Q: The target is a gene transfer agent-like protein from Hyphomicrobiales: MADTALAVIKAAIKALKEAPAVAALVSERVFADVPQREEFPYIVVSVQSEPFAANDFSGQTHQLRIQAFSRKPGSKEALQIRKAAVELLDRNEAVLVLEEGDLIKCEYSGLSDAFIEDDGKTWQSVCELKVVVI

The starting design is an antibody Fv: VH: QVQLVQSGAEVKKPGASVKVSCKASGYTFTDYYIHWVRQAPGQGLEWMGYIRPKNGDTKYAQNFQDRVTMTRDTSISTAYMELSRLRSDDTAVYYCARDLGKKFPFPLDYWGQGTTVTVSS VL: DIVMSQSPSSLSASVGDRVTITCKSSQSIYIELFELDSLAWYQQKPGKSPKLLIYWADRRQSGVPDRFSGSGSGTDFTLTISSLQPEDFATYYCQQWYDGFTFGQGTKLEIK

Predicted structure:
Amino acid sequence: MADTALAVIKAAIKALKEAPAVAALVSERVFADVPQREEFPYIVVSVQSEPFAANDFSGQTHQLRIQAFSRKPGSKEALQIRKAAVELLDRNEAVLVLEEGDLIKCEYSGLSDAFIEDDGKTWQSVCELKVVVI
Amino acid sequence: QVQLVQSGAEVKKPGASVKVSCKASGYTFTDYYIHWVRQAPGQGLEWMGYIRPKNGDTKYAQNFQDRVTMTRDTSISTAYMELSRLRSDDTAVYYCARDLGKKFPFPLDYWGQGTTVTVSS
Amino acid sequence: DIVMSQSPSSLSASVGDRVTITCKSSQSIYIELFELDSLAWYQQKPGKSPKLLIYWADRRQSGVPDRFSGSGSGTDFTLTISSLQPEDFATYYCQQWYDGFTFGQGTKLEIK
């Protein structure tokens, strides 16, 4: 059973960077790690993974998390970034080119949130997609 | 650019065998399954089986199980389908096609141009 | 083997019409683990190789116009063309890959 978490993160970052609608909002600022320097807006990509096995195959279900961070007043920019990311990724498996594994599905889970961080200045939006890889 | 180029038309007599080739280009041949599908004149599509070029594993449709052999030569990125003990109702266009998946079989995204096999008594 | 039955066998329609084609499987082709149905739709024009349109019942293949859509689950599936164009004259096939690979018998679409 291969661990495909890194392959999913890399493919998601590449897809988000290359999509014109996303690039118009965040430029190239799509990361796997939270940057120390605050150049806003930006996206952070992470996954939580669970293995599965069936009779003839095994793989992983990944909870792909897309976080957008904004310093503009109000939630509008963070929500625009989230919308662009979801529209790019939801049910659009062809855009995620994995280095290893077969991508079975990539679907918006319906889970999302938007809030201002404890600093009172940074808006964050979150969405999650279910990504199944064999 | 993904391309599957098949061998030319064949005319055979009943009882003979035919071997159709399918040369792949524009992608890593060993990464994807190759399927064979045939279509008799005026009829629909009939799946015959697949081969995994990486290791040579095959799965055949039940009604071809005892007459079909699928092989490949990875050094020239070519898959082969051989159908033996030919009958007149084996007259058809034979297609090779690549599936979308690397490990899990998927639907067929690229197709060869087809090879006409005519079996006449 | 899983038998795939299409209806109608043929139909004629005018440019701009909404067209539906149905496909039924002899048993469920739903994969519970993935929450997906193992169904594809292909278009084949006369003298040409088939072209993949839809996979997983409702996922449109890259480059396929958005007037093509798929729906259904379990055993009952539908291909819809929302506004028929002259280039849509073709035969359409459904196909399952839940267990082996089998095609429906085809639906020939003729443009009036």

How does it sit on the target?

A: All structures and binding outcomes here are computational estimates, and none has been measured. Numbering runs sequentially along each chain, with H: and L: marking the antibody's heavy and light chains and no prefix on target residues.

CDR-H3 makes backbone hydrogen bonds to target D102, while H:F104 rests against F57, I104 and I134, and H:F106 against I104. In CDR-L1, L:F34 meets the hydrophobic strand residues F52, F57, I104, V132 and I134, flanked by L:L33 and L:L36, and L:E35 pairs with K105 and K130. In CDR-L2, L:W56 hydrogen-bonds to the I104 backbone, L:D58 forms a salt bridge with R91, and L:R59 pairs with E93 and E107.

Q: How would you characterise the impact of L:D58N on the bound state?

A: It is predicted to be essentially unaltered, so the start remains the working design. The neutral amide gives up the salt bridge to R91. L:R59 replaces L:W56 in bonding to the I104 backbone, and H:F104 and L:L33 lose some packing. The charge at L:58 seems dispensable in this setting.

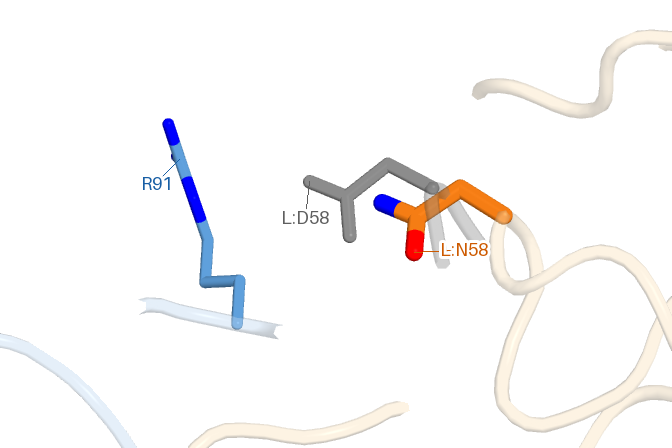
L:D58N is shown near target R91, with the old side chain gray, the new one orange and the target blue. Dashes in these pictures mark polar contacts in a single prediction; a bond that most other predictions lack is treated as absent in the text.

Q: Characterise the effect of L:R59P on binding.

A: Very unfavourable: predicted binding suffers badly. The arginine lies against R91 and forms salt bridges with E93 and E107, whereas the mutant cannot be placed reliably on the target. Proline removes the charge and may also distort the loop.

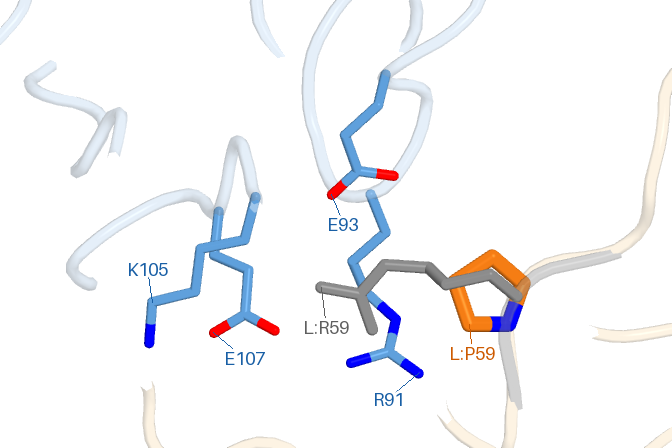
L:R59P is laid onto the earlier design's pose, beside target R91, E93, K105 and E107.

Q: If the working design acquires H:K102R and L:R59N, which way does binding move?

A: Far downward, most likely. H:K102 bonds to D102 through its backbone, which arginine could also do, but asparagine at L:59 cannot form salt bridges with the glutamates. That makes L:R59N the likelier cause, though there is no dependable pose and the edits are not separated.

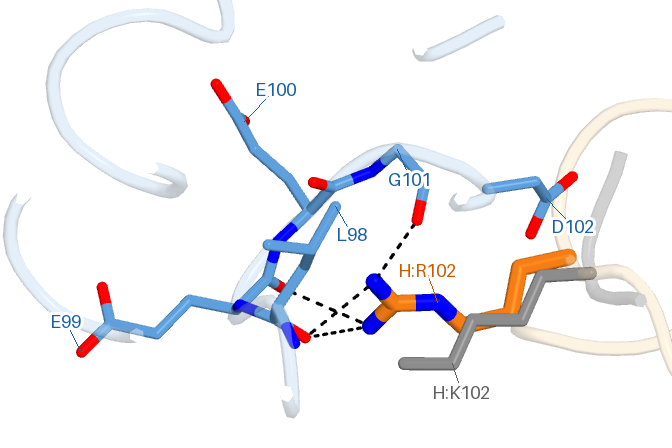
H:K102R is shown with target L98, E99, E100, G101 and D102.

Q: Is binding lower or higher after L:R59Y?

A: Much lower in the prediction, with no trustworthy bound arrangement. Tyrosine is large and can hydrogen-bond, but offers E93 and E107 no positive charge. Bulk alone apparently cannot stand in for arginine.

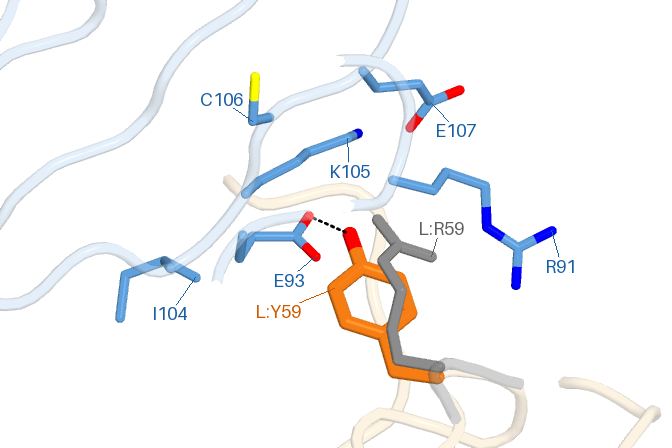
L:R59Y is shown with target R91, E93, I104, K105, C106 and E107.

Q: Should H:F106I go into the affinity-maturation round?

A: No; it is predicted to undermine binding. The phenylalanine rests on I104, and a shorter, branched isoleucine may fit there less well despite being hydrophobic. The mutant's placement is too uncertain to confirm this.

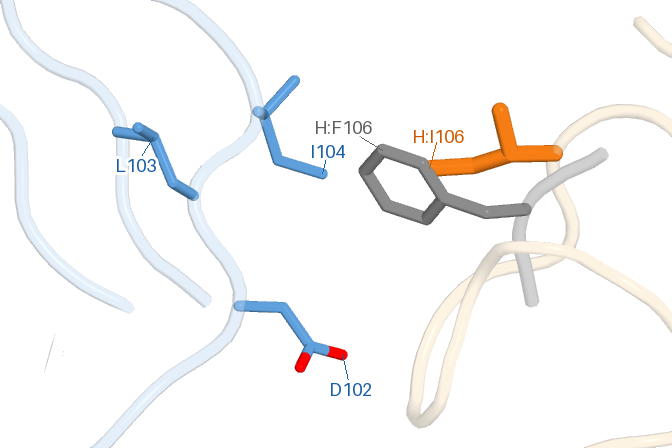
H:F106I is shown with target D102, L103 and I104.

Q: What would you expect from H:K102R together with L:I31L?

A: Expect stronger binding, probably, and this mutant becomes the working design. The arginine keeps the lysine's backbone bond to D102 and adds a salt bridge to it. It also lies along E100 and hydrogen-bonds to the backbones of L98, E99 and G101. Its broad guanidinium group is well suited to a loop offering carbonyl oxygens and negative charge.

Neither residue at L:31 contacts the target steadily, and L:L33 loses its contact with F52. The arginine is the more visible explanation, but the gain belongs to the pair.

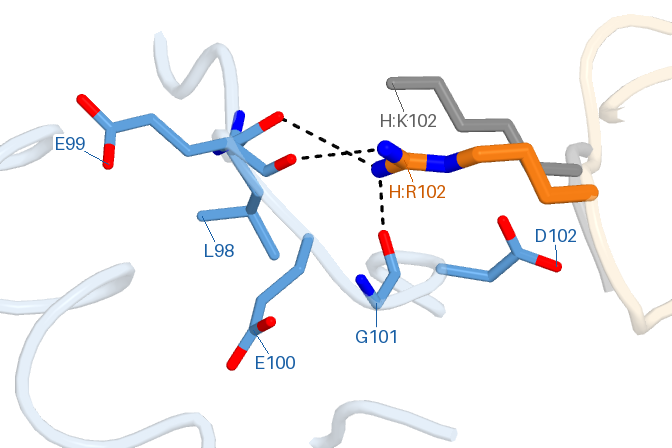
H:K102R is shown beside target L98, E99, E100, G101 and D102.

Q: What does L:F34S do to the bound state?

A: The modelled complex is strongly destabilised. In the working design the ring sits among F52, I104, V132 and I134, while its backbone bonds to K105. Small, polar serine probably leaves that patch uncovered, and no reliable pose emerges.

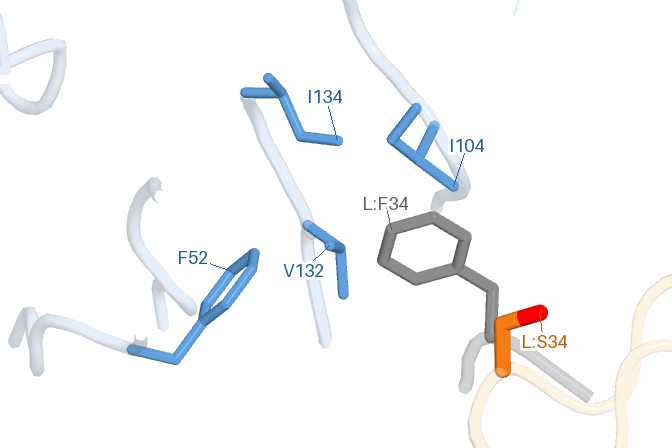
L:F34S is overlaid on the earlier design's pose, with target F52, I104, V132 and I134.

Q: How would you describe the effect of L:F34D?

A: Highly unfavourable: computed binding falls sharply, and the mutant has no convincing placement. Besides removing the ring, the edit would bring a carboxylate against the same hydrophobic residues, where shedding its water is likely to be costly.

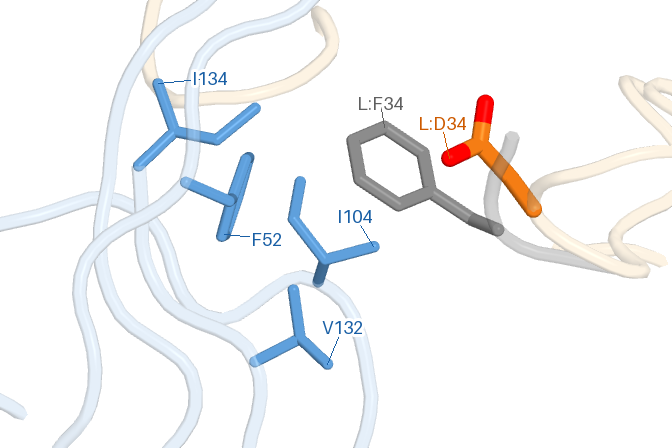
L:F34D is laid onto the earlier design's pose, with target F52, I104, V132 and I134.

Q: Suppose the working design takes on H:F106M and H:P107A. Where does binding go?

A: Downward, according to the prediction. Methionine lies against D102 instead of I104, and neither residue at H:107 holds a target contact. L:R59 leaves R91 and takes over the I104 backbone bond from L:W56. Losing the ring, losing the proline's stiffness, or both could be responsible.

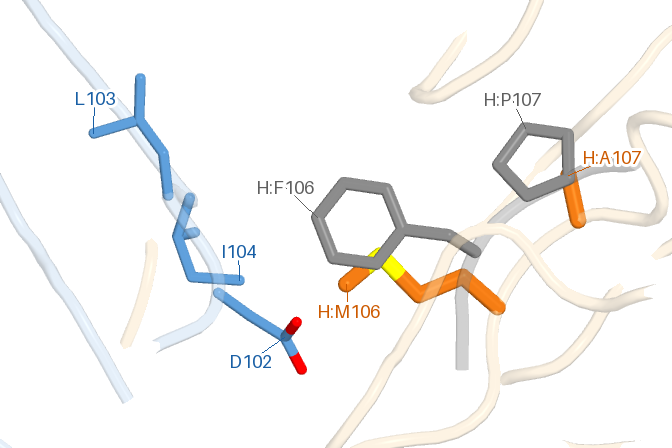
H:F106M and H:P107A are shown with target D102, L103 and I104.

Q: Does L:F101H leave binding lower or higher?

A: Higher, as modelled, and the edit joins the working design. This CDR-L3 position has no lasting target contact before or after. The new contacts are in CDR-H3, where H:F104 settles against D102 and H:P105 against F57, so histidine may act indirectly by changing how that loop sits.

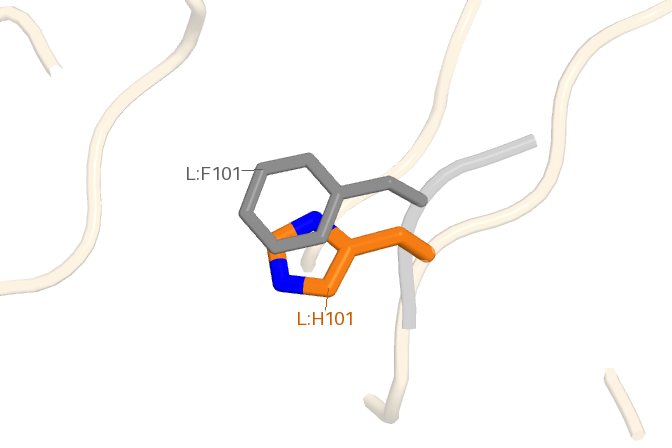
L:F101H is shown with no target residue close enough to draw.

Q: Does L:R59Q belong in the affinity-maturation round?

A: No; it is expected to undermine binding severely, and its pose is unresolved. Glutamine is polar and fairly long, but it is neutral, which again points to the salt bridges with E93 and E107.

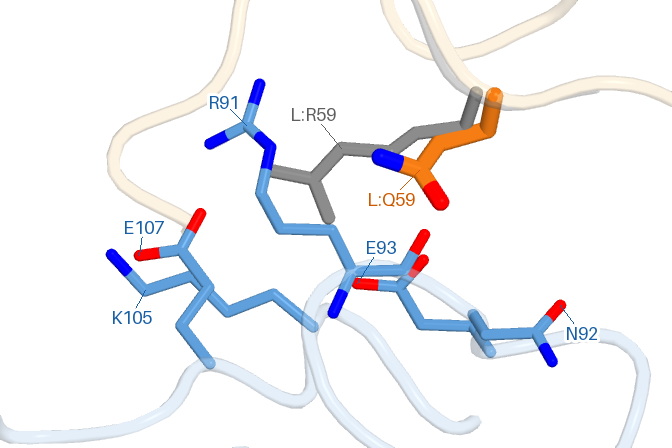
L:R59Q is overlaid on the earlier design's pose, with target R91, N92, E93, K105 and E107.

Q: What would you expect if L:Q61A were applied and tested?

A: Expect stronger binding, so this edit is carried forward too. The glutamine in CDR-L2 has no steady target contact, and alanine only grazes A94 in a target helix. So light a touch does not explain the gain.

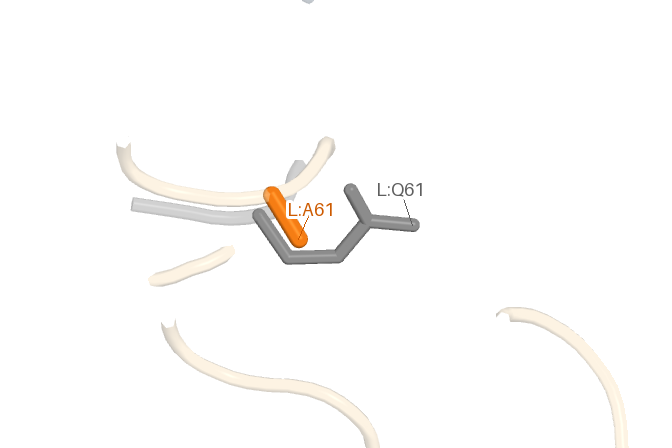
L:Q61A is shown without target residues, none being near enough to draw.

Q: How does L:F34N affect the bound state?

A: It is predicted to be greatly destabilised, with no dependable pose. The phenylalanine covers F52, F57, I104, V132 and I134. Like serine and aspartate, asparagine is probably too small and polar for that surface.

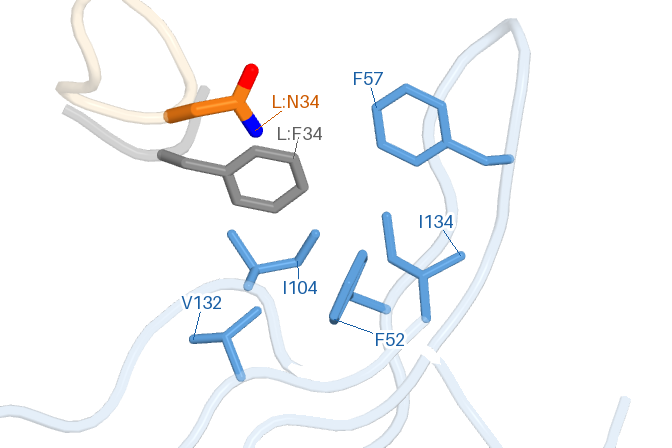
L:F34N is laid onto the earlier design's pose, with target F52, F57, I104, V132 and I134.

Q: Characterise the combined effect of H:G101S and H:F106M.

A: Very unfavourable: modelled binding suffers heavily. Serine hydrogen-bonds to D102, which glycine only brushes, but methionine scarcely reaches I104. H:R102 also loses its contacts with E99 and E100, and H:F104 its packing against D102. The new bond seems outweighed by a poorer fit across the loop, to which either edit may contribute.

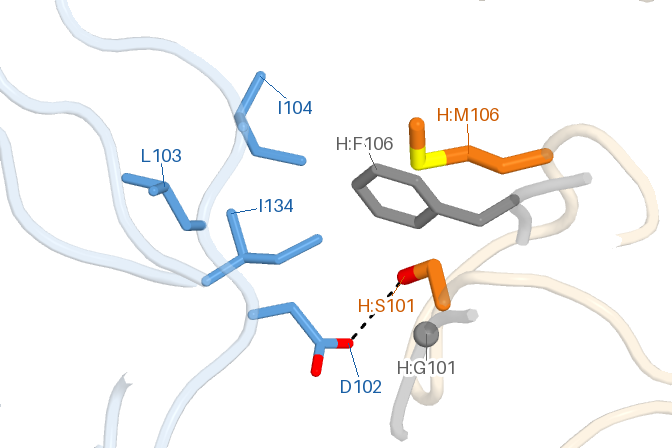
H:F106M and H:G101S are shown with target D102, L103, I104 and I134.

Q: Which direction would binding move with H:F106M and L:D99N?

A: Steeply downward, the prediction says. Methionine keeps no steady hold on the target, and H:F104 no longer packs against D102 or I104. Neither residue at L:99, in CDR-L3, has a stable target contact, although the aspartate could support the loops internally. The effects of the edits cannot be separated.

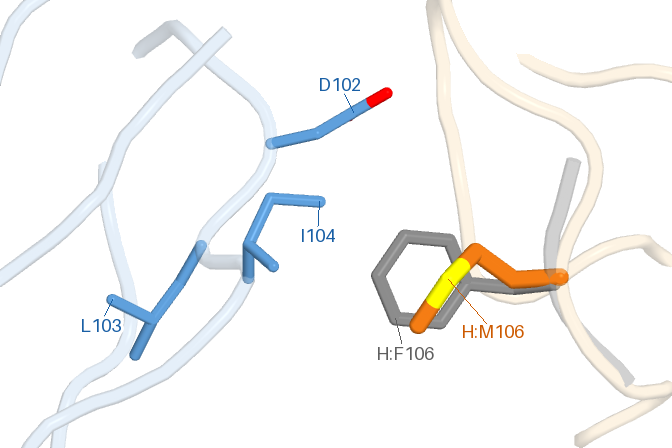
H:F106M is shown with target D102, L103 and I104.

Q: Is binding lower or higher after L:D58S?

A: Far lower, as computed. The salt bridge to R91 disappears and the I104 backbone bond passes from L:W56 to L:R59, but both also happen with the tolerated L:D58N, so they are not a sufficient explanation. Here H:K103 also loses packing against I134 and H:F104 against D102, while L:L33 regains F52. Asparagine may preserve a shape that serine cannot, though the two edits are made in different working designs.

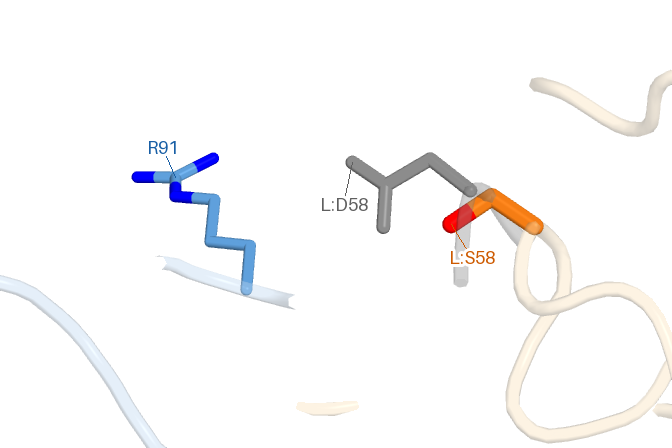
L:D58S is shown near target R91.

Q: Which design comes out best overall?

A: The one carrying H:K102R, L:I31L, L:F101H and L:Q61A, which has a confidently modelled interface and is predicted to bind far better than the start: VH: QVQLVQSGAEVKKPGASVKVSCKASGYTFTDYYIHWVRQAPGQGLEWMGYIRPKNGDTKYAQNFQDRVTMTRDTSISTAYMELSRLRSDDTAVYYCARDLGRKFPFPLDYWGQGTTVTVSS VL: DIVMSQSPSSLSASVGDRVTITCKSSQSIYLELFELDSLAWYQQKPGKSPKLLIYWADRRASGVPDRFSGSGSGTDFTLTISSLQPEDFATYYCQQWYDGHTFGQGTKLEIK

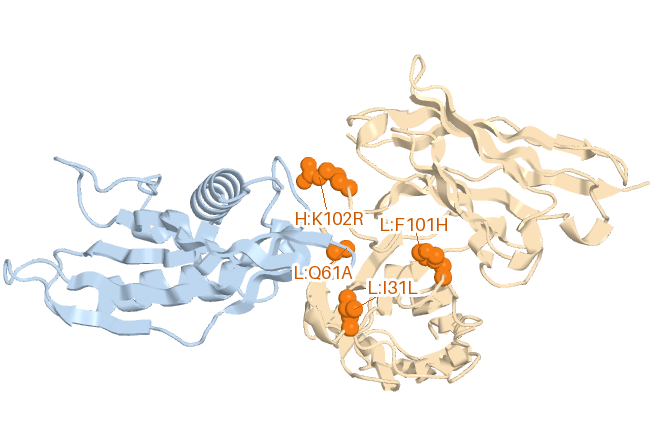
The whole final complex is shown with the target pale blue, the binder pale orange and the side chains that differ from the start as orange spheres.

Q: What does this target want from a binder?

A: The predictions favour aromatic side chains on its hydrophobic strands: L:F34 and H:F104 over the patch around F57, I104 and I134, and H:F106 against I104. They favour arginine at the acidic sites, with L:R59 facing E93 and E107, and H:R102, whose gain comes alongside L:I31L, reaching from L98 to D102. Histidine at L:101 and alanine at L:61 are preferred despite little direct contact, and L:58 appears to accept aspartate or asparagine.

They disfavour small polar residues at L:34, neutral replacements at L:59 and serine at L:58. Isoleucine at H:106 also fares poorly, as does every mutant with methionine there, though methionine always comes with another edit.